Designing an antibody Fv against the bacterial UPF0102 protein E3J79_02255

The binder covers a surface built from strands and loops near the target's C-terminus, flanked by a helix and another loop. Aromatic side chains and exposed backbone groups make up much of this patch. All binding outcomes here are predictions drawn from modelled complexes, and neither they nor the structures are measured.

Target: MITKQKALGNRGEKLVADKLEKQGFTILARNYRKQFGEIDLIASNKDLLIFVEVKLRSSNNIDLAELIVPVKQRRISAAAKAYIAEKNYTNKFCRFDVALIYTAADTPCITYIANAFYVCD

Starting design: VH: QVQLQQPGTELVKPGASVKLSCKASGYTSTSSFMHWVKQRPGQGLEWIGHILTSNGRTNYNEKFKRMATLTVDKSSSTAYMQLSSLTSEDSAVYYCAREDRVRGQTQEYWGQGTSVTVSS VL: EIQMTQTTSSLSASLGDRVTISCRASQDIFNNLNWYQQKPDGTVKLLIYYAYILHSGVPSRFSGSGSGTDYSLTISNLEQEDIATYFCQQFLSLRYTFGGGTKLEIK

Backbone model:
């Protein structure tokens, strides 16, 4: 049984994936998980490999300072490094993005923040 | 506050190379983009490329890929752009801009620009 | 590549006016857009990032708006120091692109 919250999350991720495809990205993975981290969407185009965190919001107010806390950034970065090694993508430029889904209306709204944080080597 | 120091002027001969510097001082994060931007006299801004200071990875505007090379020296907090095989079309002001992400907030500051003149 | 168009290349206004400068992207850029001010002496400053967020130290008379492909910079209560050229710039794609600029002059 899928809860209303889980169904909204799944719909939000699909909307983000669809918008990325319209921008020329190929979706490589969804809900990529390791013990030490996870990534909601992984996509690529000719030049770029992106790692996307999708967040549901009940408010359309945006506080960029609180988007991804440092602990979460490290977990996403670690999972990204594992993915790159596993798939041998060592020569692509990588970017970490955040998609915010505002769900108060019947139609979800997406705010997409490219390059929301930088990888730590 | 971050400050970026660029030389004011460079005079070069056609066919030569020039290496432009951009020295950062003040607050700096360990991972920033250093951008380079070209502006010909009376014209708009044109993005050349950027370099991630933490690992040296670069991304270039295809138009400049064969003539521009971006590097960083972390020990001196200095970014460099080498321009090769210069022609008169390369006479322009070249800006560096440092983009930091601090707690999700963008902090971006520009150098004063270096005026490059290519003439015989 | 994502093209950025500022159809108004020059704009004149009086002190105290409310001025709006437009910018259009060739595709949806999801508010991944900056506004820059270039003073006559060549000094460039970021004014607004993510379409509507004021950069540190920017006066509150500057504001950004828009979504999708259509974006605007508004200057309320125009001051003499606002004489400059204003550029929009998208950063959704790796190949960052600027609009052609809008030169603002005081009557």

Numbering is sequential along each chain. Binder residues are marked HC (heavy chain) or LC (light chain), and unmarked residues belong to the target. Each trial modifies the reference, the best design so far, and is compared with it. Substitutions carry forward only when a variant becomes the reference.

1. Problem: What does LC F30V do in CDR-L1? Solution: The design ranks worse. LC Phe30 lies against helix residues Lys19 and Gln23 and strand residue Tyr112. Valine may be too short to span them, though the variant has no reliable pose to confirm this.

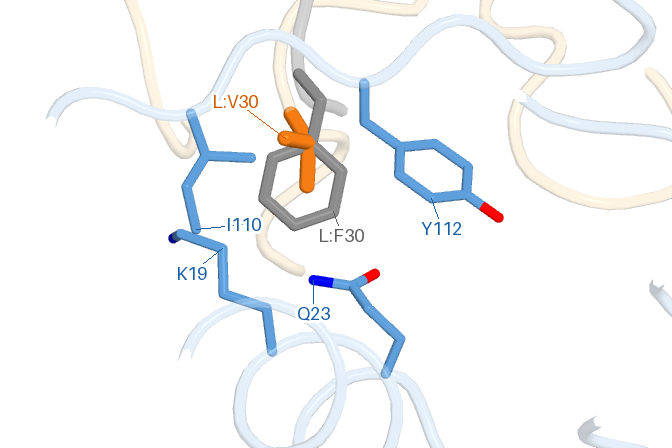
LC F30V near Lys19, Gln23 and Tyr112, with the old side chain gray, the new one orange and target residues blue. Each close-up shows one of several predicted models, with close polar atoms joined by dashes; the text goes by what most predictions agree on, which may be fewer bonds.

2. Problem: How does LC F91Y fare in CDR-L3? Solution: Predicted affinity rises, making this the reference. Either ring only grazes Arg95 and Ala114. Elsewhere, HC His50 gains Phe93 and LC Tyr49 gains Leu64, while LC Tyr50 trades Leu64 for Ile62 and loses its hydrogen bond to Ala114. The added hydroxyl may act indirectly.

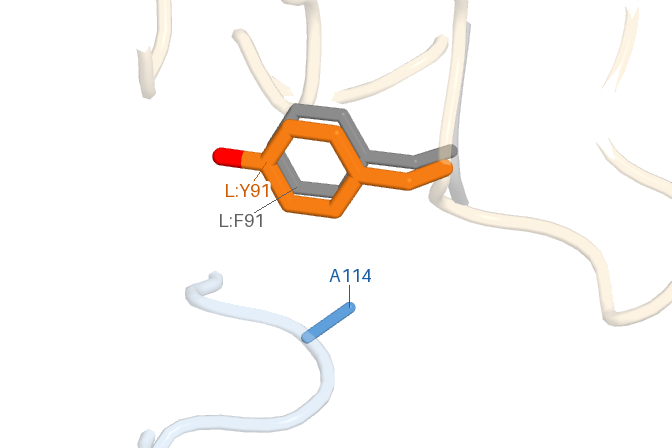
LC F91Y beside Ala114.

3. Problem: What follows from HC N59M in CDR-H2? Solution: The modelled interface deteriorates. Methionine keeps asparagine's contact with Phe93 and also reaches Asp47. A greasy side chain may be a poor neighbour for that carboxylate.

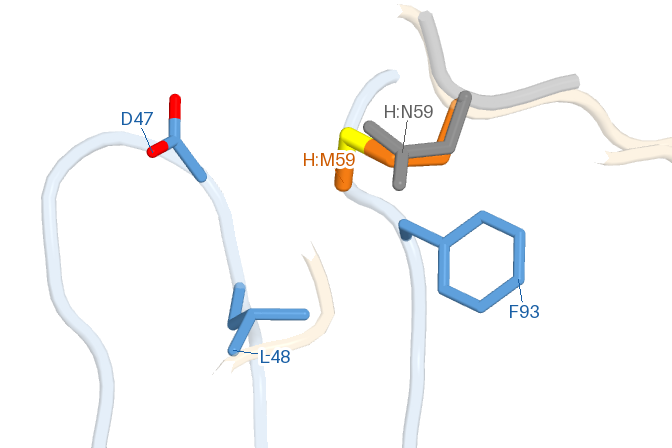
HC N59M with Asp47, Leu48 and Phe93.

4. Problem: What is the effect of HC R101Y in CDR-H3? Solution: Predicted affinity falls sharply. HC Arg101 hydrogen-bonds to the Asn115 backbone and rests on Tyr118. A rigid, neutral ring probably cannot do both, although its placement is uncertain.

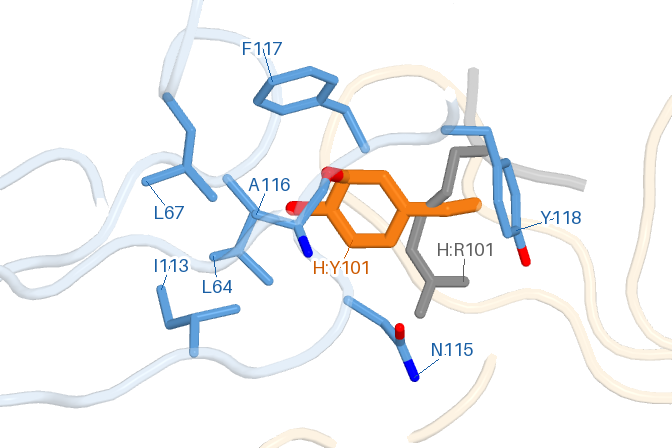
HC R101Y amid residues including Asn115, Ala116 and Tyr118.

5. Problem: What happens with HC S32T/LC Y52R, in CDR-H1 and CDR-L2? Solution: The ranking is essentially unchanged. Before and after, HC 32 only brushes Tyr118 and LC 52 only brushes Ile62. Both seem peripheral, and the loss of contacts elsewhere with Thr90 and Leu64 has little net effect.

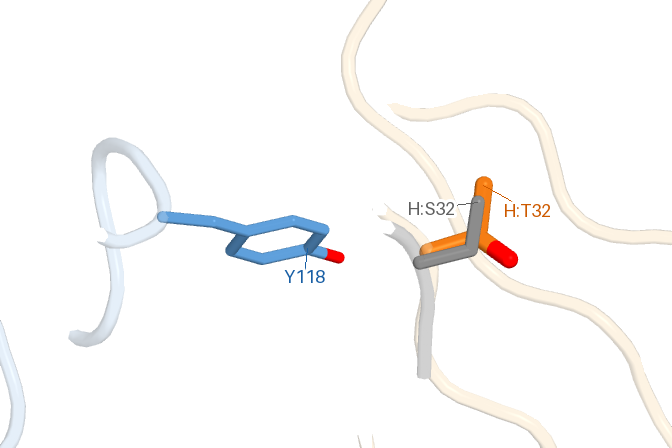
HC S32T next to Tyr118.

6. Problem: How does HC N59R compare? Solution: It is predicted to bind far worse, and no dependable pose emerges. HC Asn59 sits against Phe93. As with methionine, a long side chain may fit poorly here, and arginine could also repel nearby Arg95.

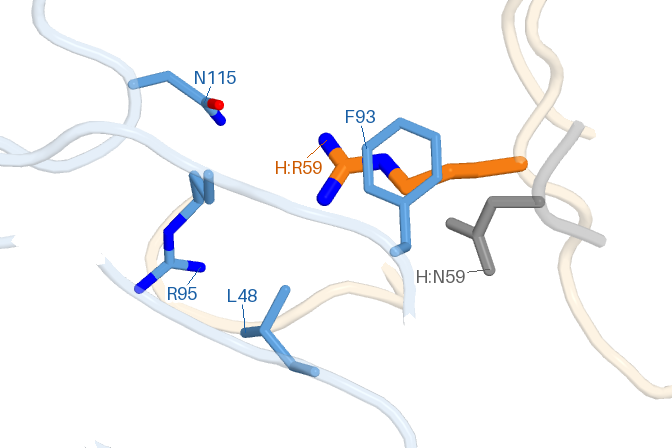
HC N59R with Leu48, Phe93, Arg95 and Asn115.

7. Problem: What comes of HC S32H/LC L92F? Solution: The modelled interface improves, and the pair joins the reference. HC His32, like serine, hardly meets Tyr118. In CDR-L3, LC Phe92 keeps leucine's Tyr112 contact and backbone hydrogen bond to Arg95, while adding Gln23 and Phe25. A larger ring among aromatic neighbours is a plausible cause, but neither substitution is tested alone.

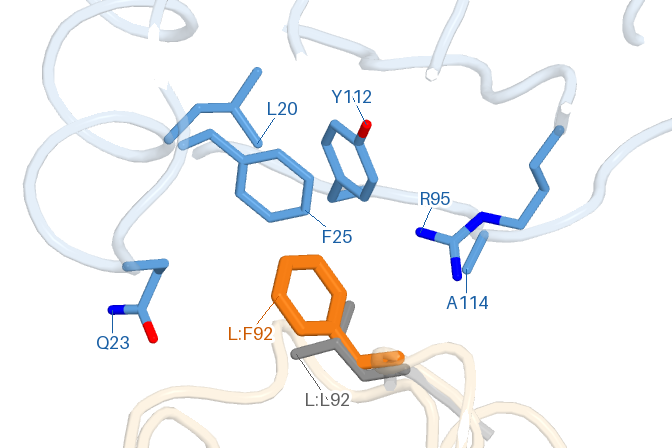
LC L92F among residues including Gln23, Phe25, Arg95 and Tyr112.

8. Problem: Where does LC N32L, in CDR-L1, leave the design? Solution: It ranks far worse, with no trustworthy pose. The LC Asn32 amide hydrogen-bonds to the backbone of Tyr112 and Ala114. Leucine is similar in size but cannot make these bonds, which likely explains the drop.

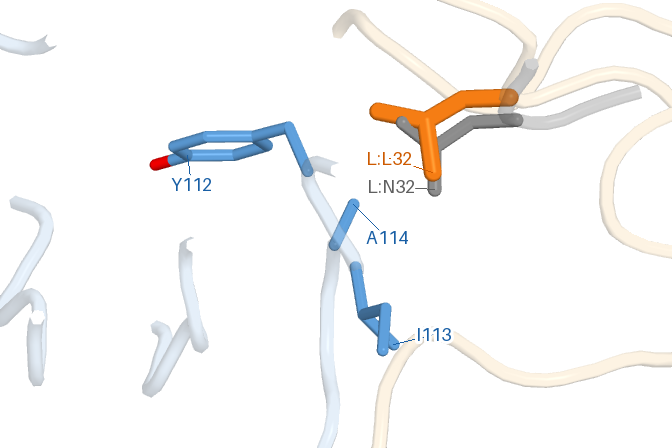
LC N32L, overlaid on the earlier design's pose, beside Tyr112, Ile113 and Ala114.

9. Problem: What does HC R101K change? Solution: The variant is predicted to bind better and becomes the reference. Lysine preserves arginine's bond to the Asn115 backbone and its contact with Tyr118. HC Glu99 gains a hydrogen bond to Asn115 and HC Arg57 one to the Lys92 backbone, while LC Ile53 leaves Leu64. The slimmer cation may let its neighbours settle.

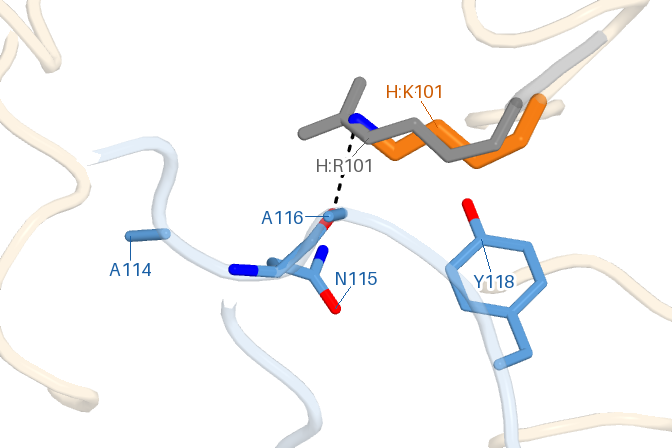
HC R101K with Ala114, Asn115, Ala116 and Tyr118.

10. Problem: What results from LC Y96W in CDR-L3? Solution: Predicted affinity falls. Neither residue contacts the target consistently, yet HC Glu99 loses hydrogen bonds to Asn115 and Tyr118. The bulkier indole may disturb the neighbouring heavy-chain loop.

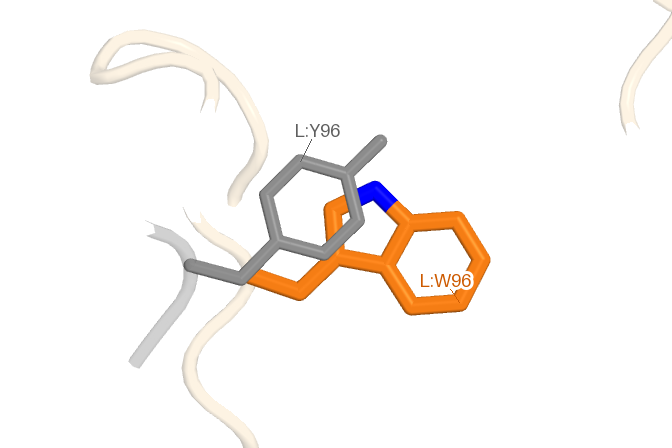
LC Y96W, with no target residue close enough to draw.

11. Problem: How does HC G104A/LC S93D perform, in CDR-H3 and CDR-L3? Solution: The modelled interface deteriorates greatly. HC 104 moves from grazing Leu64 and Ala65 to grazing Asn115, and LC Asp93 adds a faint Leu48 contact to serine's with Arg95. HC Leu52 leaves Tyr118, and HC Glu99 loses its Asn115 bond and its backbone bond to Tyr118. Neither substitution can be singled out.

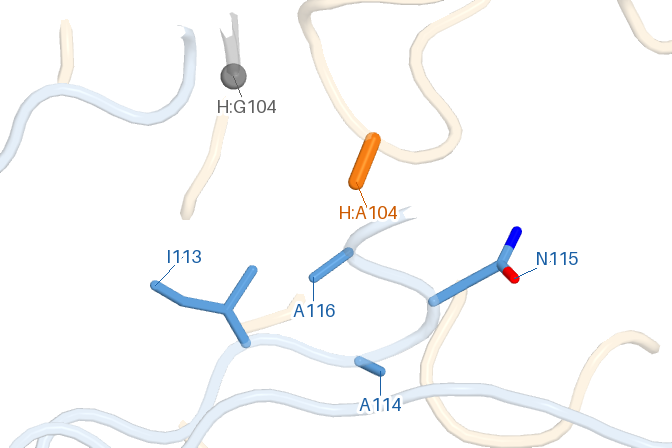
HC G104A near Ile113 through Ala116, with the old binder overlaid on the new pose.

12. Problem: What about HC G104Q/LC L94N? Solution: This pair ranks worse. Unlike glycine, HC Gln104 bonds to the Phe117 backbone and lies against Tyr118, but HC Glu99 loses the same bonds as in trial 11. In CDR-L3, LC Asn94 keeps Leu48 and Phe93 and drops Asp47. A polar amide may suit those hydrophobic partners less than leucine does.

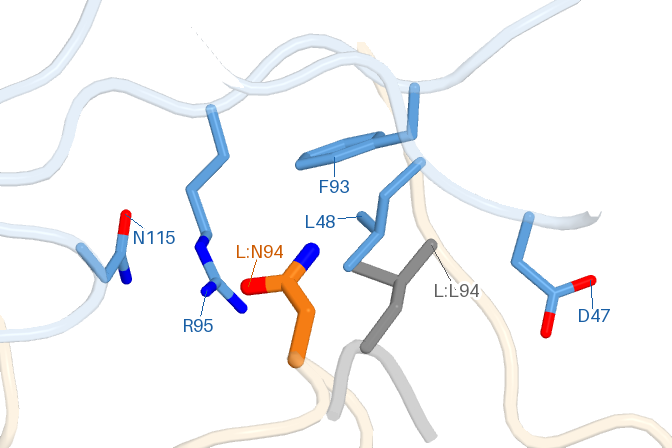
LC L94N among residues including Asp47, Leu48 and Phe93.

13. Problem: What is the outcome of HC F33A/HC R103G/LC Y52S? Solution: Predicted affinity holds about level. In CDR-H1, HC Ala33 keeps Tyr118 but loses Phe93, and LC Ser52 gives up a faint Ile62 contact. In CDR-H3, HC Gly103 skims Leu64 through Leu67, where arginine brushed only Ala65. HC Glu99 again loses bonds, but HC Gln105 gains Leu64 and Ala65 and HC Lys101 gains Phe117, perhaps compensating.

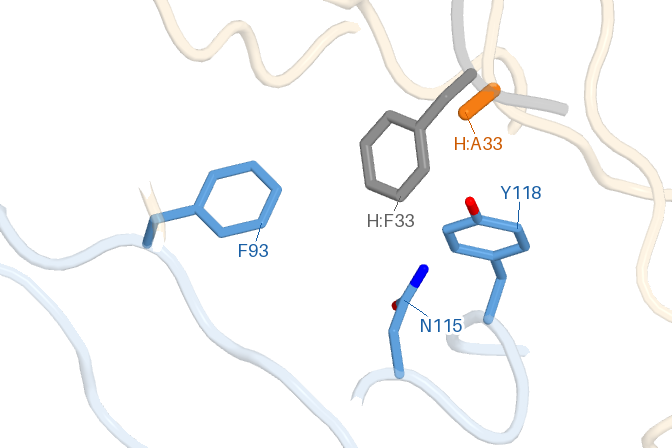
HC F33A with Phe93, Asn115 and Tyr118.

14. Problem: How does HC N59L/LC F30L fare? Solution: It ranks about the same. HC Leu59 retains Phe93, and LC Leu30 retains Lys19 and Tyr112 without Gln23. HC Arg103 gains packing and a backbone bond with Ala65. Leucine appears tolerable at both sites, though opposing effects could cancel.

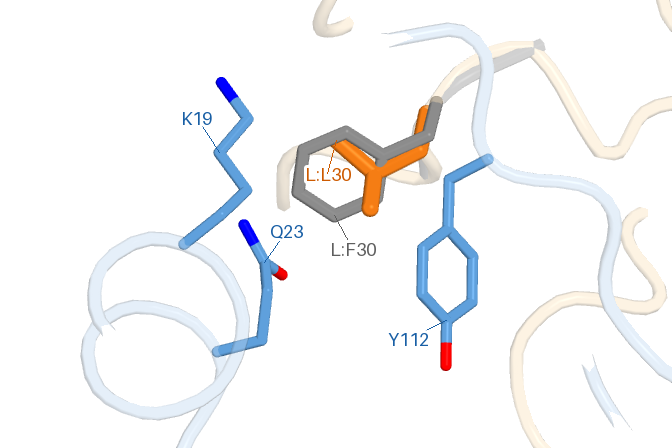
LC F30L with Lys19, Gln23 and Tyr112.

15. Problem: What does HC T58S/HC R103G/HC G104A do? Solution: Predicted affinity rises, giving a new reference. In CDR-H2, HC 58 remains marginal to Phe93. HC Gly103 lightly touches a wider patch, including Ile68 and Gln73. HC Ala104 goes beyond glycine's faint contacts, nestling against Leu64, Leu67 and Ala116 with a backbone-to-backbone bond to Leu64. HC Gln105 gains Leu64 and Ala65, and LC Tyr49 gains Leu64. Given trials 11 and 13, glycine's flexibility may let the adjacent alanine fit, but this pairing is never isolated.

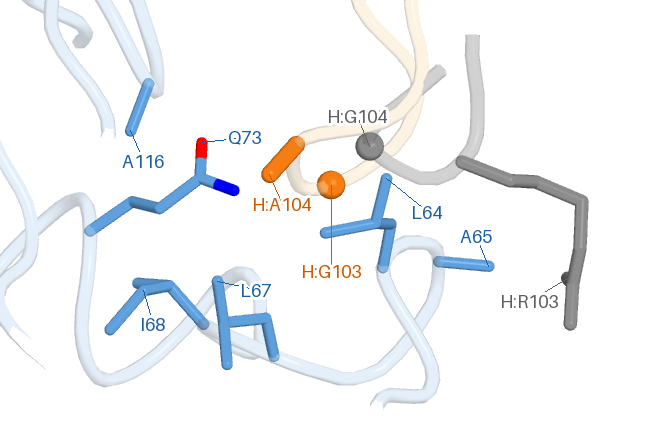
HC R103G/HC G104A among residues including Leu64, Ala65, Leu67 and Ala116.

16. Problem: What follows from HC S31D in CDR-H1? Solution: The design is predicted to bind much worse and lacks a reliable pose. HC Ser31 only skims Tyr118 and Val119, so its contacts do not explain the size of the drop. The new negative charge may be unwelcome here.

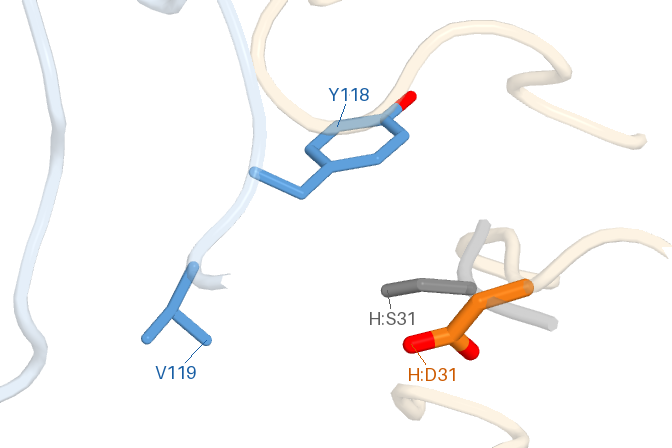
HC S31D, overlaid on the earlier design's pose, near Tyr118 and Val119.

17. Problem: What is the effect of LC F30M? Solution: The modelled interface improves, and the substitution is kept. Methionine holds Lys19 and Tyr112 but gives up phenylalanine's Gln23 contact. Leucine has the same partners, so contacts alone do not explain the gain. A long, flexible side chain may simply fit more closely.

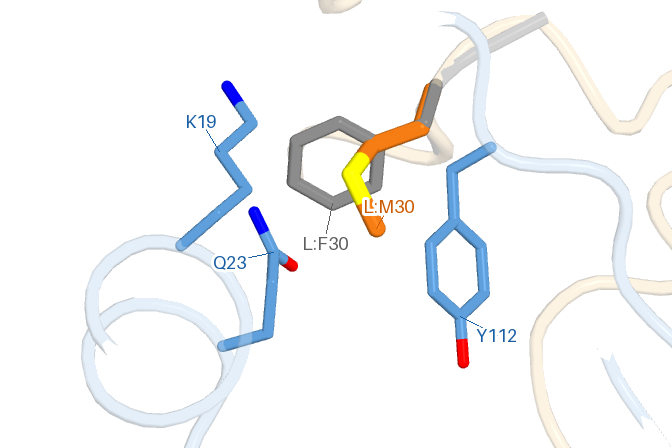
LC F30M with Lys19, Gln23 and Tyr112.

The best design overall is that of trial 17, carrying HC S32H/T58S/R101K/R103G/G104A and LC F30M/F91Y/L92F. It is predicted to bind far better than the starting design, with a confidently modelled interface.

Final design: VH: QVQLQQPGTELVKPGASVKLSCKASGYTSTSHFMHWVKQRPGQGLEWIGHILTSNGRSNYNEKFKRMATLTVDKSSSTAYMQLSSLTSEDSAVYYCAREDKVGAQTQEYWGQGTSVTVSS VL: EIQMTQTTSSLSASLGDRVTISCRASQDIMNNLNWYQQKPDGTVKLLIYYAYILHSGVPSRFSGSGSGTDYSLTISNLEQEDIATYFCQQYFSLRYTFGGGTKLEIK

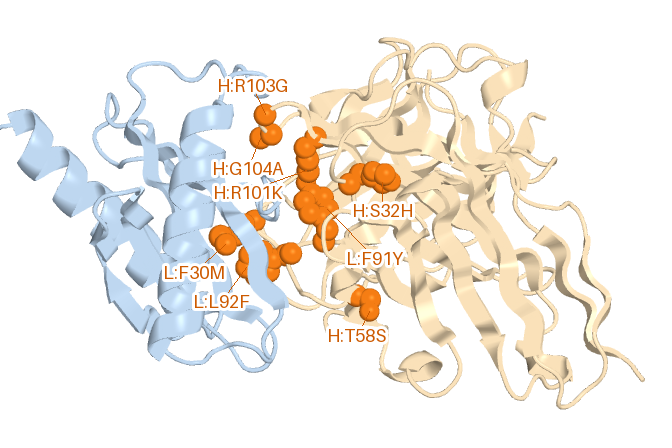
The final complex, with the target pale blue, the binder pale orange and side chains that differ from the start as orange spheres.

The predictions favor polar partners for the target's Tyr112 to Tyr118 stretch: an amide at LC 32, a flexible cation at HC 101, preferably lysine, and an undisturbed HC Glu99. Around this core they favor hydrophobic packing, with methionine at LC 30 against Lys19 and Tyr112, and tyrosine at LC 91 in a supporting role. On evidence from combined substitutions, they also favor phenylalanine at LC 92, leucine at LC 94 against Leu48 and Phe93, and glycine followed by alanine at HC 103 and 104 against the Leu64 loop. They argue against valine at LC 30, leucine at LC 32, tryptophan at LC 96, aspartate at HC 31, methionine or arginine at HC 59, and tyrosine at HC 101.